Nanobody mutations at a mixed hydrophobic and charged site on PhnH

The target is PhnH, a subunit of alpha-D-ribose 1-methylphosphonate 5-triphosphate synthase, from an unclassified Variovorax.

Target sequence: MSAVLSDLGLAWEHPVHGAQQTFRVLLAAMSHPGRVYSLPPAAIAGVQPPSVSDGHAMSIAATVSLLTLLDAESSVHFAGPQDASALAGYFRFHCGVRTVSLDQSQFAYGRGSHVDGESCERMQQGSDTAPQDGATLVLDVDGLAMHAQKGEVQVLRARGPGVQTQSVLSVRGSLPALWRWRAQQGDAFPRGIDLLLCSGDHVAAIPRSTLLALETPPCI

Starting binder, a 120-residue nanobody (VHH): DVQLVESGGGLVQAGGSLGLSCAASGTISNVENPGWYRQAPGKQREMVATSFPGDFAIYADSAKGRFTISRDNAKNTVYLQMNSLKPEDTAVYYCNYMIRIRPFRRSGYWGQGTQVTVSS

The site on the target includes helix residues F23, L26, L27, M30 and L69, strand residues F107, T136, D194, L196 and L211, and loops carrying D128, P161, F189 and S209. The binder meets it with CDR2, CDR3 and part of its framework. Numbering is sequential along each chain and follows no antibody scheme. All structures and binding outcomes here are computed, and none is measured. Each variant is made from the running best, initially the starting binder, and compared with it.

Given F104K in CDR3, predicted binding drops sharply. The phenylalanine sits among target M30, L69, T136, D194 and L196, whereas the lysine variant cannot be placed reliably. A charge is probably costly in this largely nonpolar pocket, even with D194 nearby.

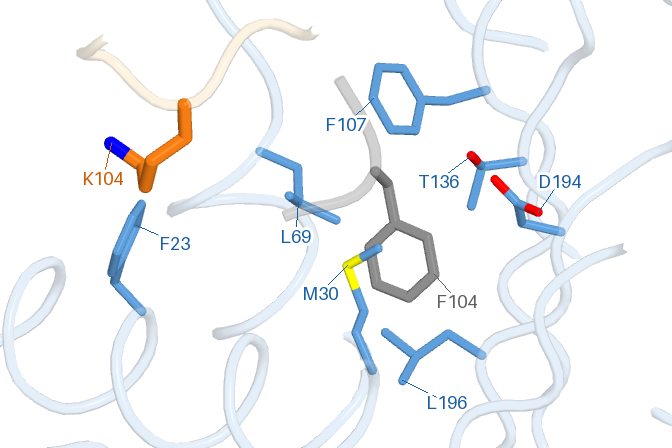
F104K overlaid on the earlier pose near target M30, L69, D194 and L196, with the old side chain gray, the new one orange and target residues blue. The close-ups each come from a single predicted structure, whose polar contacts are dashed; the text counts only contacts that most of the models share.

With R100D in CDR3, modeled target engagement is greatly reduced. The arginine lies against target L27, and with aspartate the complex has no dependable arrangement. The loss could reflect the shorter side chain, the reversed charge or both.

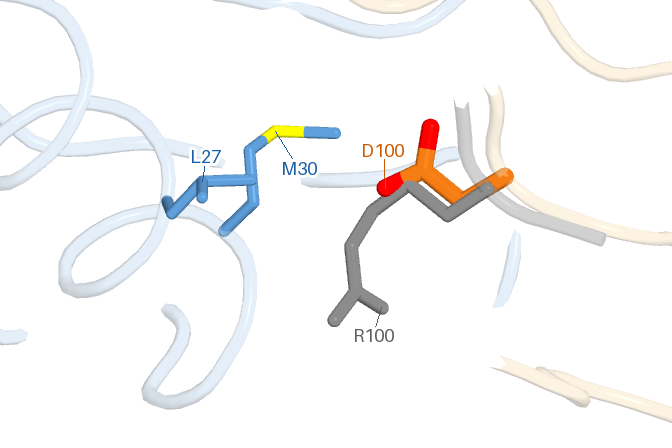
R100D beside target L27 and M30.

For N33R in CDR1, predicted binding suffers badly. The asparagine only grazes target F189, yet arginine leaves the binder's placement uncertain. There may be too little room here for a long, charged residue.

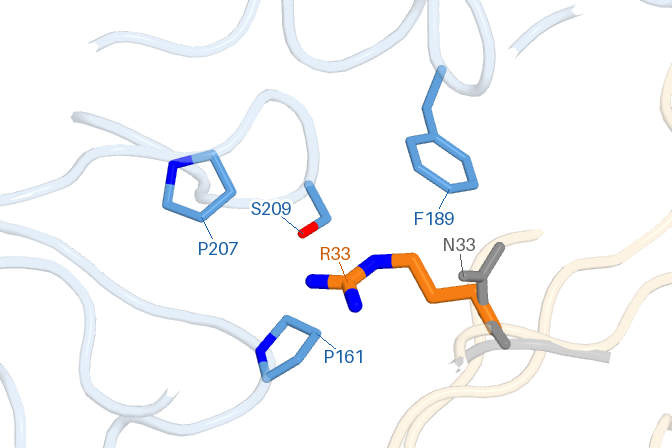
N33R overlaid on the earlier pose, with target P161, F189, P207 and S209.

Following G108T in CDR3, the target is expected to be bound about as well as by the running best. Threonine turns a faint contact with target Q132 into a fuller one, without evident benefit, and is not kept.

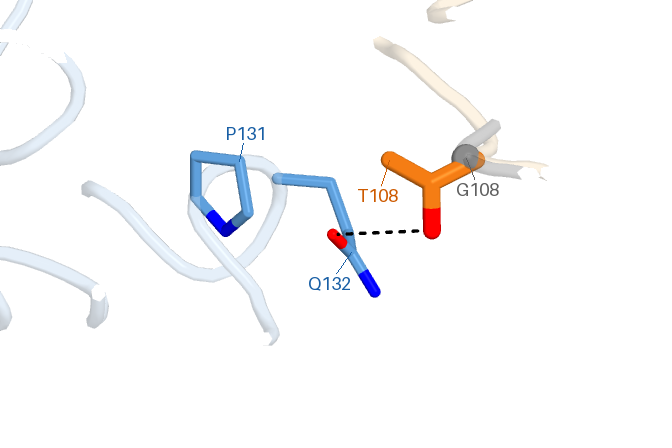
G108T beside target P131 and Q132.

With I58F in CDR2, predicted affinity increases. Isoleucine contacts target F189, and phenylalanine keeps that contact while also reaching S209. Its broad ring plausibly covers this partly aromatic surface more fully. This variant becomes the running best.

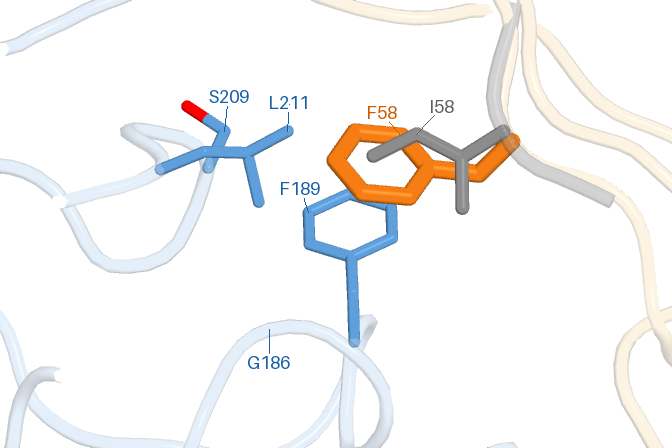
I58F with target G186, F189, S209 and L211.

Computed binding falls steeply with R106K in CDR3. The arginine forms a salt bridge with target D194, despite lying near the positive R208. Lysine retains the charge but gives no trustworthy pose, suggesting that arginine's reach or hydrogen-bonding geometry matters.

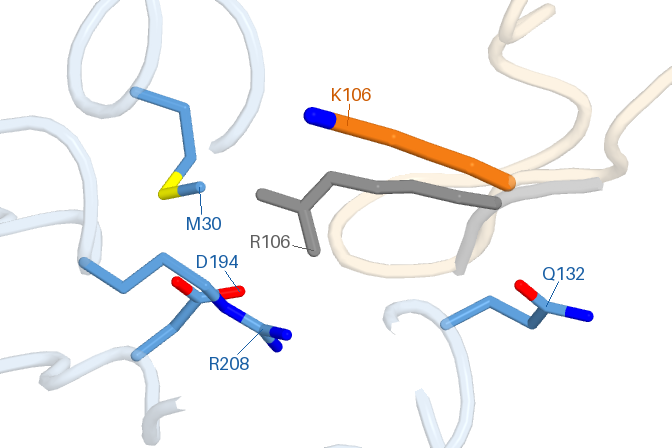
R106K with target M30, Q132, D194 and R208.

The effect of R105F in CDR3 is to reduce predicted engagement. The arginine rests against target F107, and phenylalanine touches both F107 and L69. The added nonpolar contact does not explain the decline.

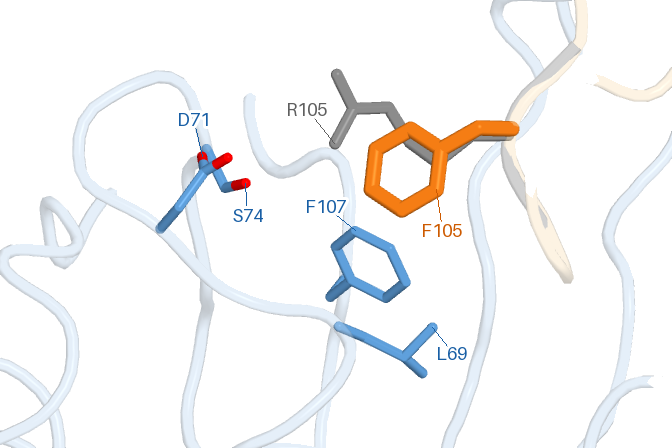
R105F with target L69, D71, S74 and F107.

With R106Y in CDR3, modeled binding suffers. The salt bridge to target D194 disappears, and tyrosine merely brushes M30 and Q132. Neutral tyrosine costs less than lysine does, so positive charge alone seems not to be what this position needs.

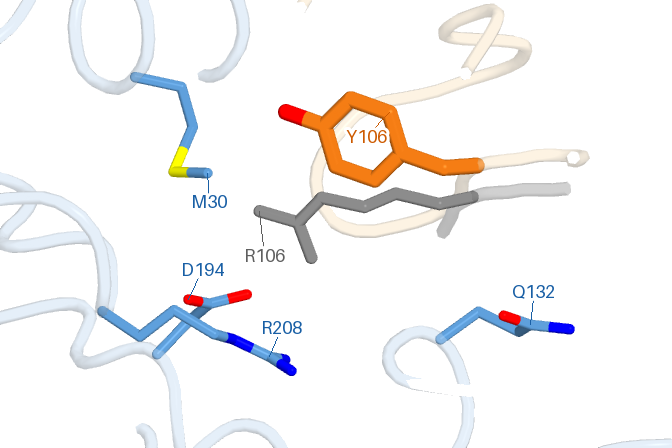
R106Y with target M30, Q132, D194 and R208.

After R102G in CDR3, the target is predicted to be bound better. In the running best, the arginine contacts target F23, hydrogen-bonds to the T68 backbone and forms a salt bridge with D71. Glycine keeps only a glancing contact with F23, so the contacts do not account for the gain. Removing a long side chain may help the loop settle. R102G is carried forward with I58F.

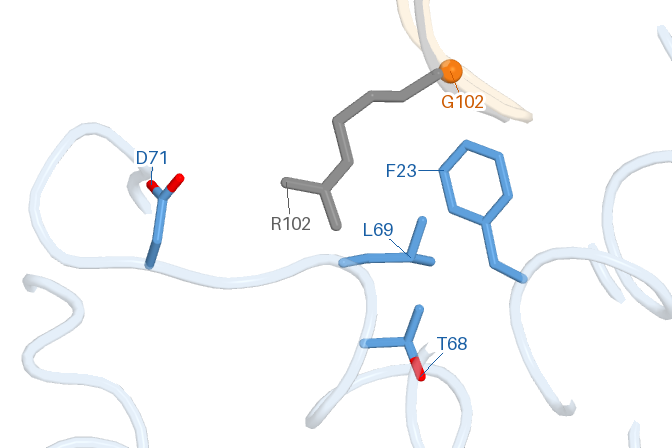
R102G with target F23, T68, L69 and D71.

With A57T in CDR2, affinity is expected to stay put. Neither residue makes lasting contact with the target. Binder R106 gains a contact with target Q132, to no clear advantage, and the mutation is left behind.

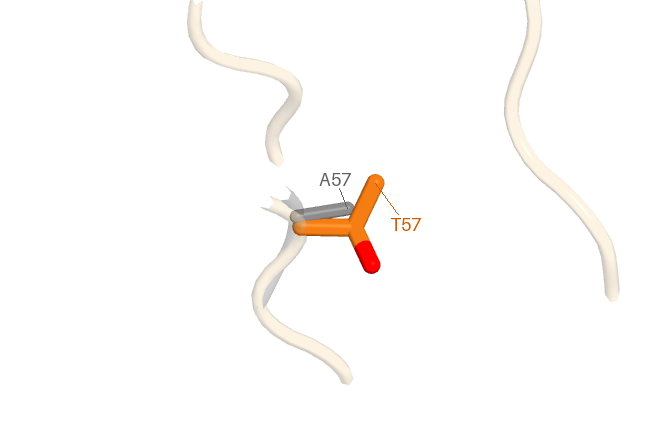
A57T, with no target residue close enough to draw.

Given F58M in CDR2, predicted binding drops. The phenylalanine now touches target F189, S209 and L211, and methionine reaches the same residues, but binder F56 loses its contact with L211. A rigid ring may support this patch better than either methionine or the original isoleucine.

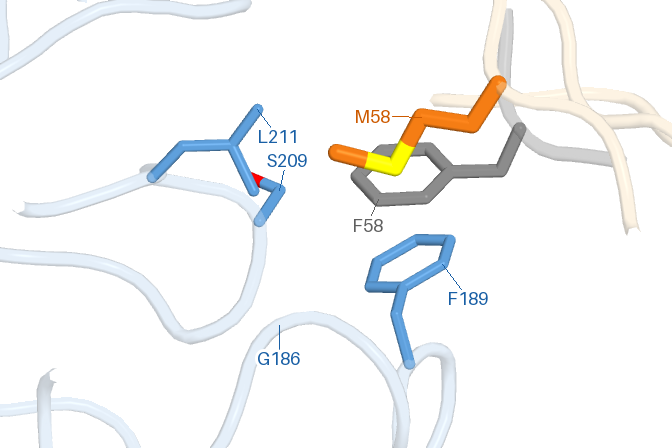
F58M with target G186, F189, S209 and L211.

Modeled engagement with S107K in CDR3 is comparable to that of the running best. Neither serine nor lysine consistently meets the target, and serine stays.

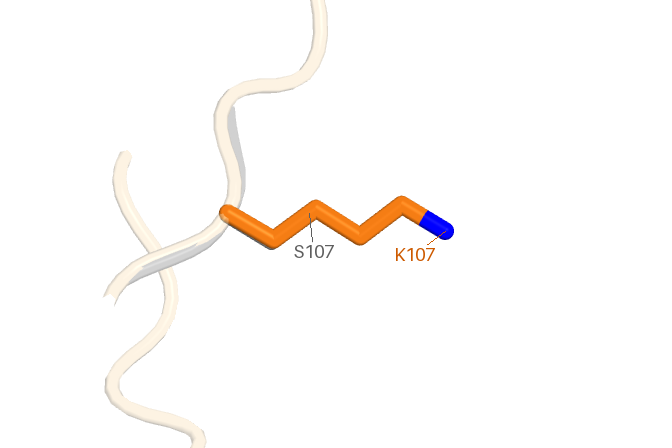
S107K, with no target residue within drawing range.

For P34M in CDR1, predicted binding improves. Neither residue has a stable contact with the target, so the effect is probably indirect. Binder M47 regains a contact with target F189 that is also present in the starting complex. Replacing proline may relax the backbone or improve the nanobody's internal packing. P34M joins the running best.

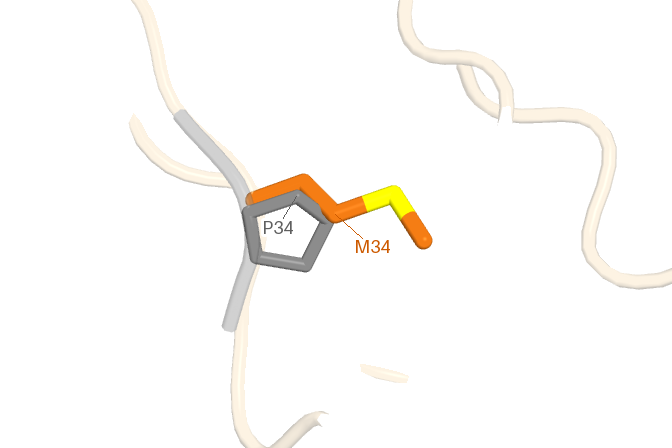
P34M, with no target residue near enough to show.

Following P103Q in CDR3, the target is expected to be bound far worse. The proline nestles against target F23, L26 and L27, while the glutamine variant has no reliable placement. A flexible, polar side chain seems poorly suited to this nonpolar helix face.

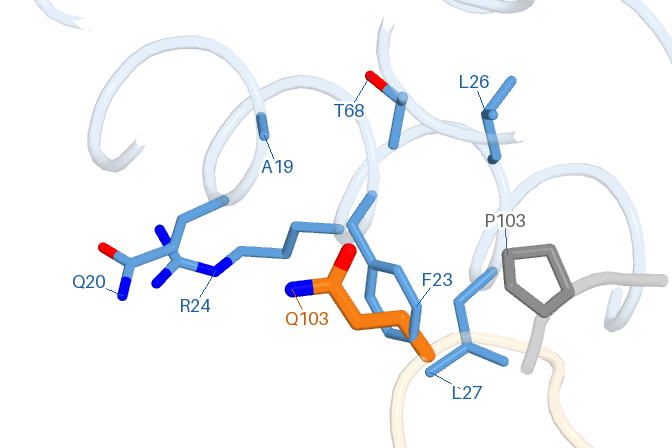
P103Q overlaid on the earlier pose, near target F23, L26 and L27.

With F104L in CDR3, computed affinity decreases. Leucine keeps the contacts with target M30, L69, T136 and D194 but misses L196. The penalty is smaller than for lysine, consistent with a pocket that prefers a nonpolar residue large enough to fill it.

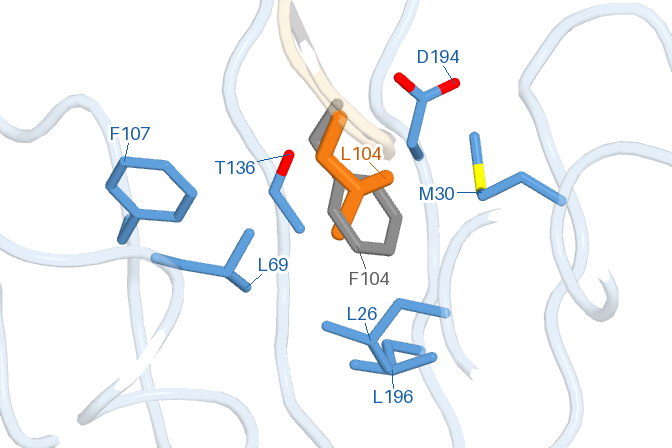
F104L with target M30, L69, T136, D194 and L196.

Predicted binding stays about level given G102S in CDR3. Serine contacts target F23 more fully than glycine does, with no clear gain. Either small residue appears acceptable, and glycine is retained.

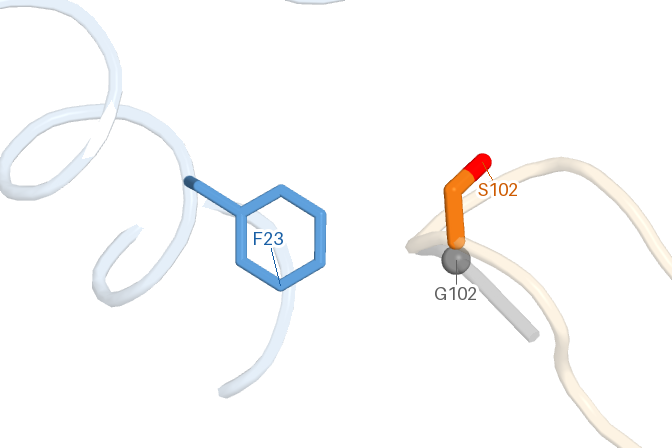
G102S beside target F23.

P103G in CDR3 greatly reduces modeled engagement. Proline's close fit against target F23, L26 and L27 gives way to light touches on F23 and M30. Binder F104 gains contact with target L26, and binder R105 adds a hydrogen bond to the target's L69 backbone and a salt bridge with D71, but these do not compensate. Together with the glutamine result, this suggests that proline supplies both nonpolar surface and a useful loop shape.

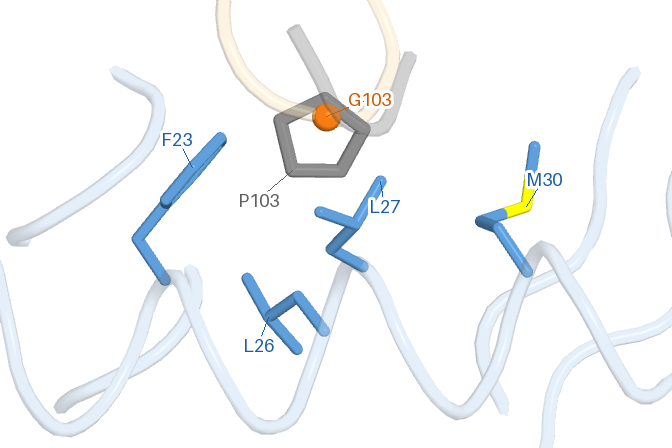
P103G with target F23, L26, L27 and M30.

When S107K is made again, now alongside P34M, predicted binding is essentially unaffected. This CDR3 position still has no persistent target contact with either residue, and the mutation is not kept.

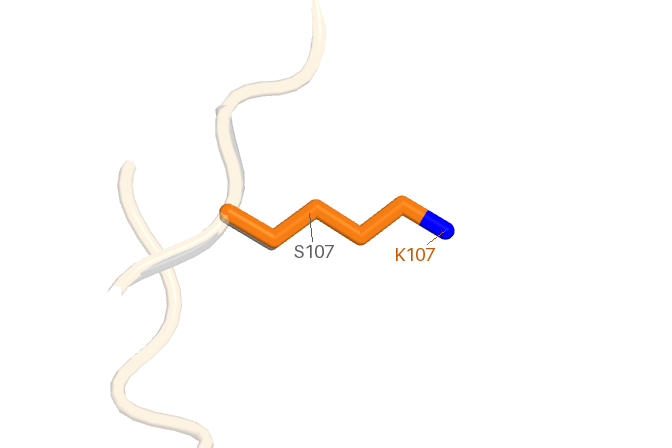
S107K, with no target residue close enough to appear.

The overall best design carries P34M, I58F and R102G. It is predicted to bind far better than the starting binder, and its interface is modeled with confidence.

Final sequence: DVQLVESGGGLVQAGGSLGLSCAASGTISNVENMGWYRQAPGKQREMVATSFPGDFAFYADSAKGRFTISRDNAKNTVYLQMNSLKPEDTAVYYCNYMIRIGPFRRSGYWGQGTQVTVSS

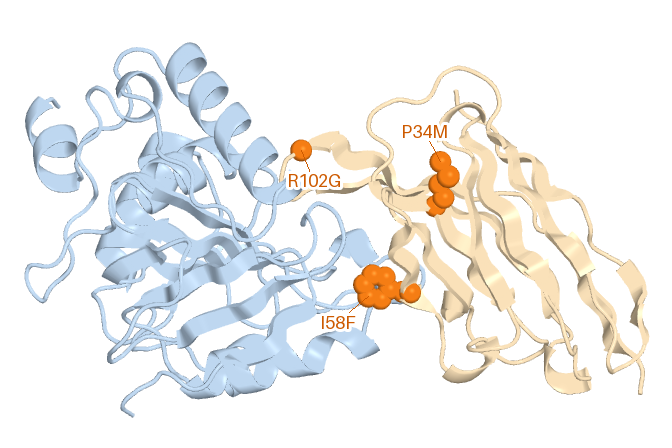
The whole final complex, with the target pale blue, the binder pale orange and side chains that differ from the start as orange spheres.

The predictions favor a CDR3 with proline at 103 against the target helix bearing F23, L26 and L27, phenylalanine at 104 in the pocket lined by target M30, L69 and L196, and arginine at 106 paired with target D194. A small residue, glycine or serine, suits binder position 102. Arginine is preferred to aspartate at 100 and to phenylalanine at 105, although neither arginine is a steady contact in the final complex.

In CDR2, the favored binder spreads aromatic F52, F56 and F58 over target P161, F189, S209 and L211. Its framework residues Y37, R45, M47 and W110 meet target D128 and T129, though no variant tests them. Methionine is favored over proline at binder position 34, probably for structural reasons. The predictions argue against a charged or smaller residue at 104, loss of the proline at 103, lysine or tyrosine at 106, methionine at 58 and arginine at 33.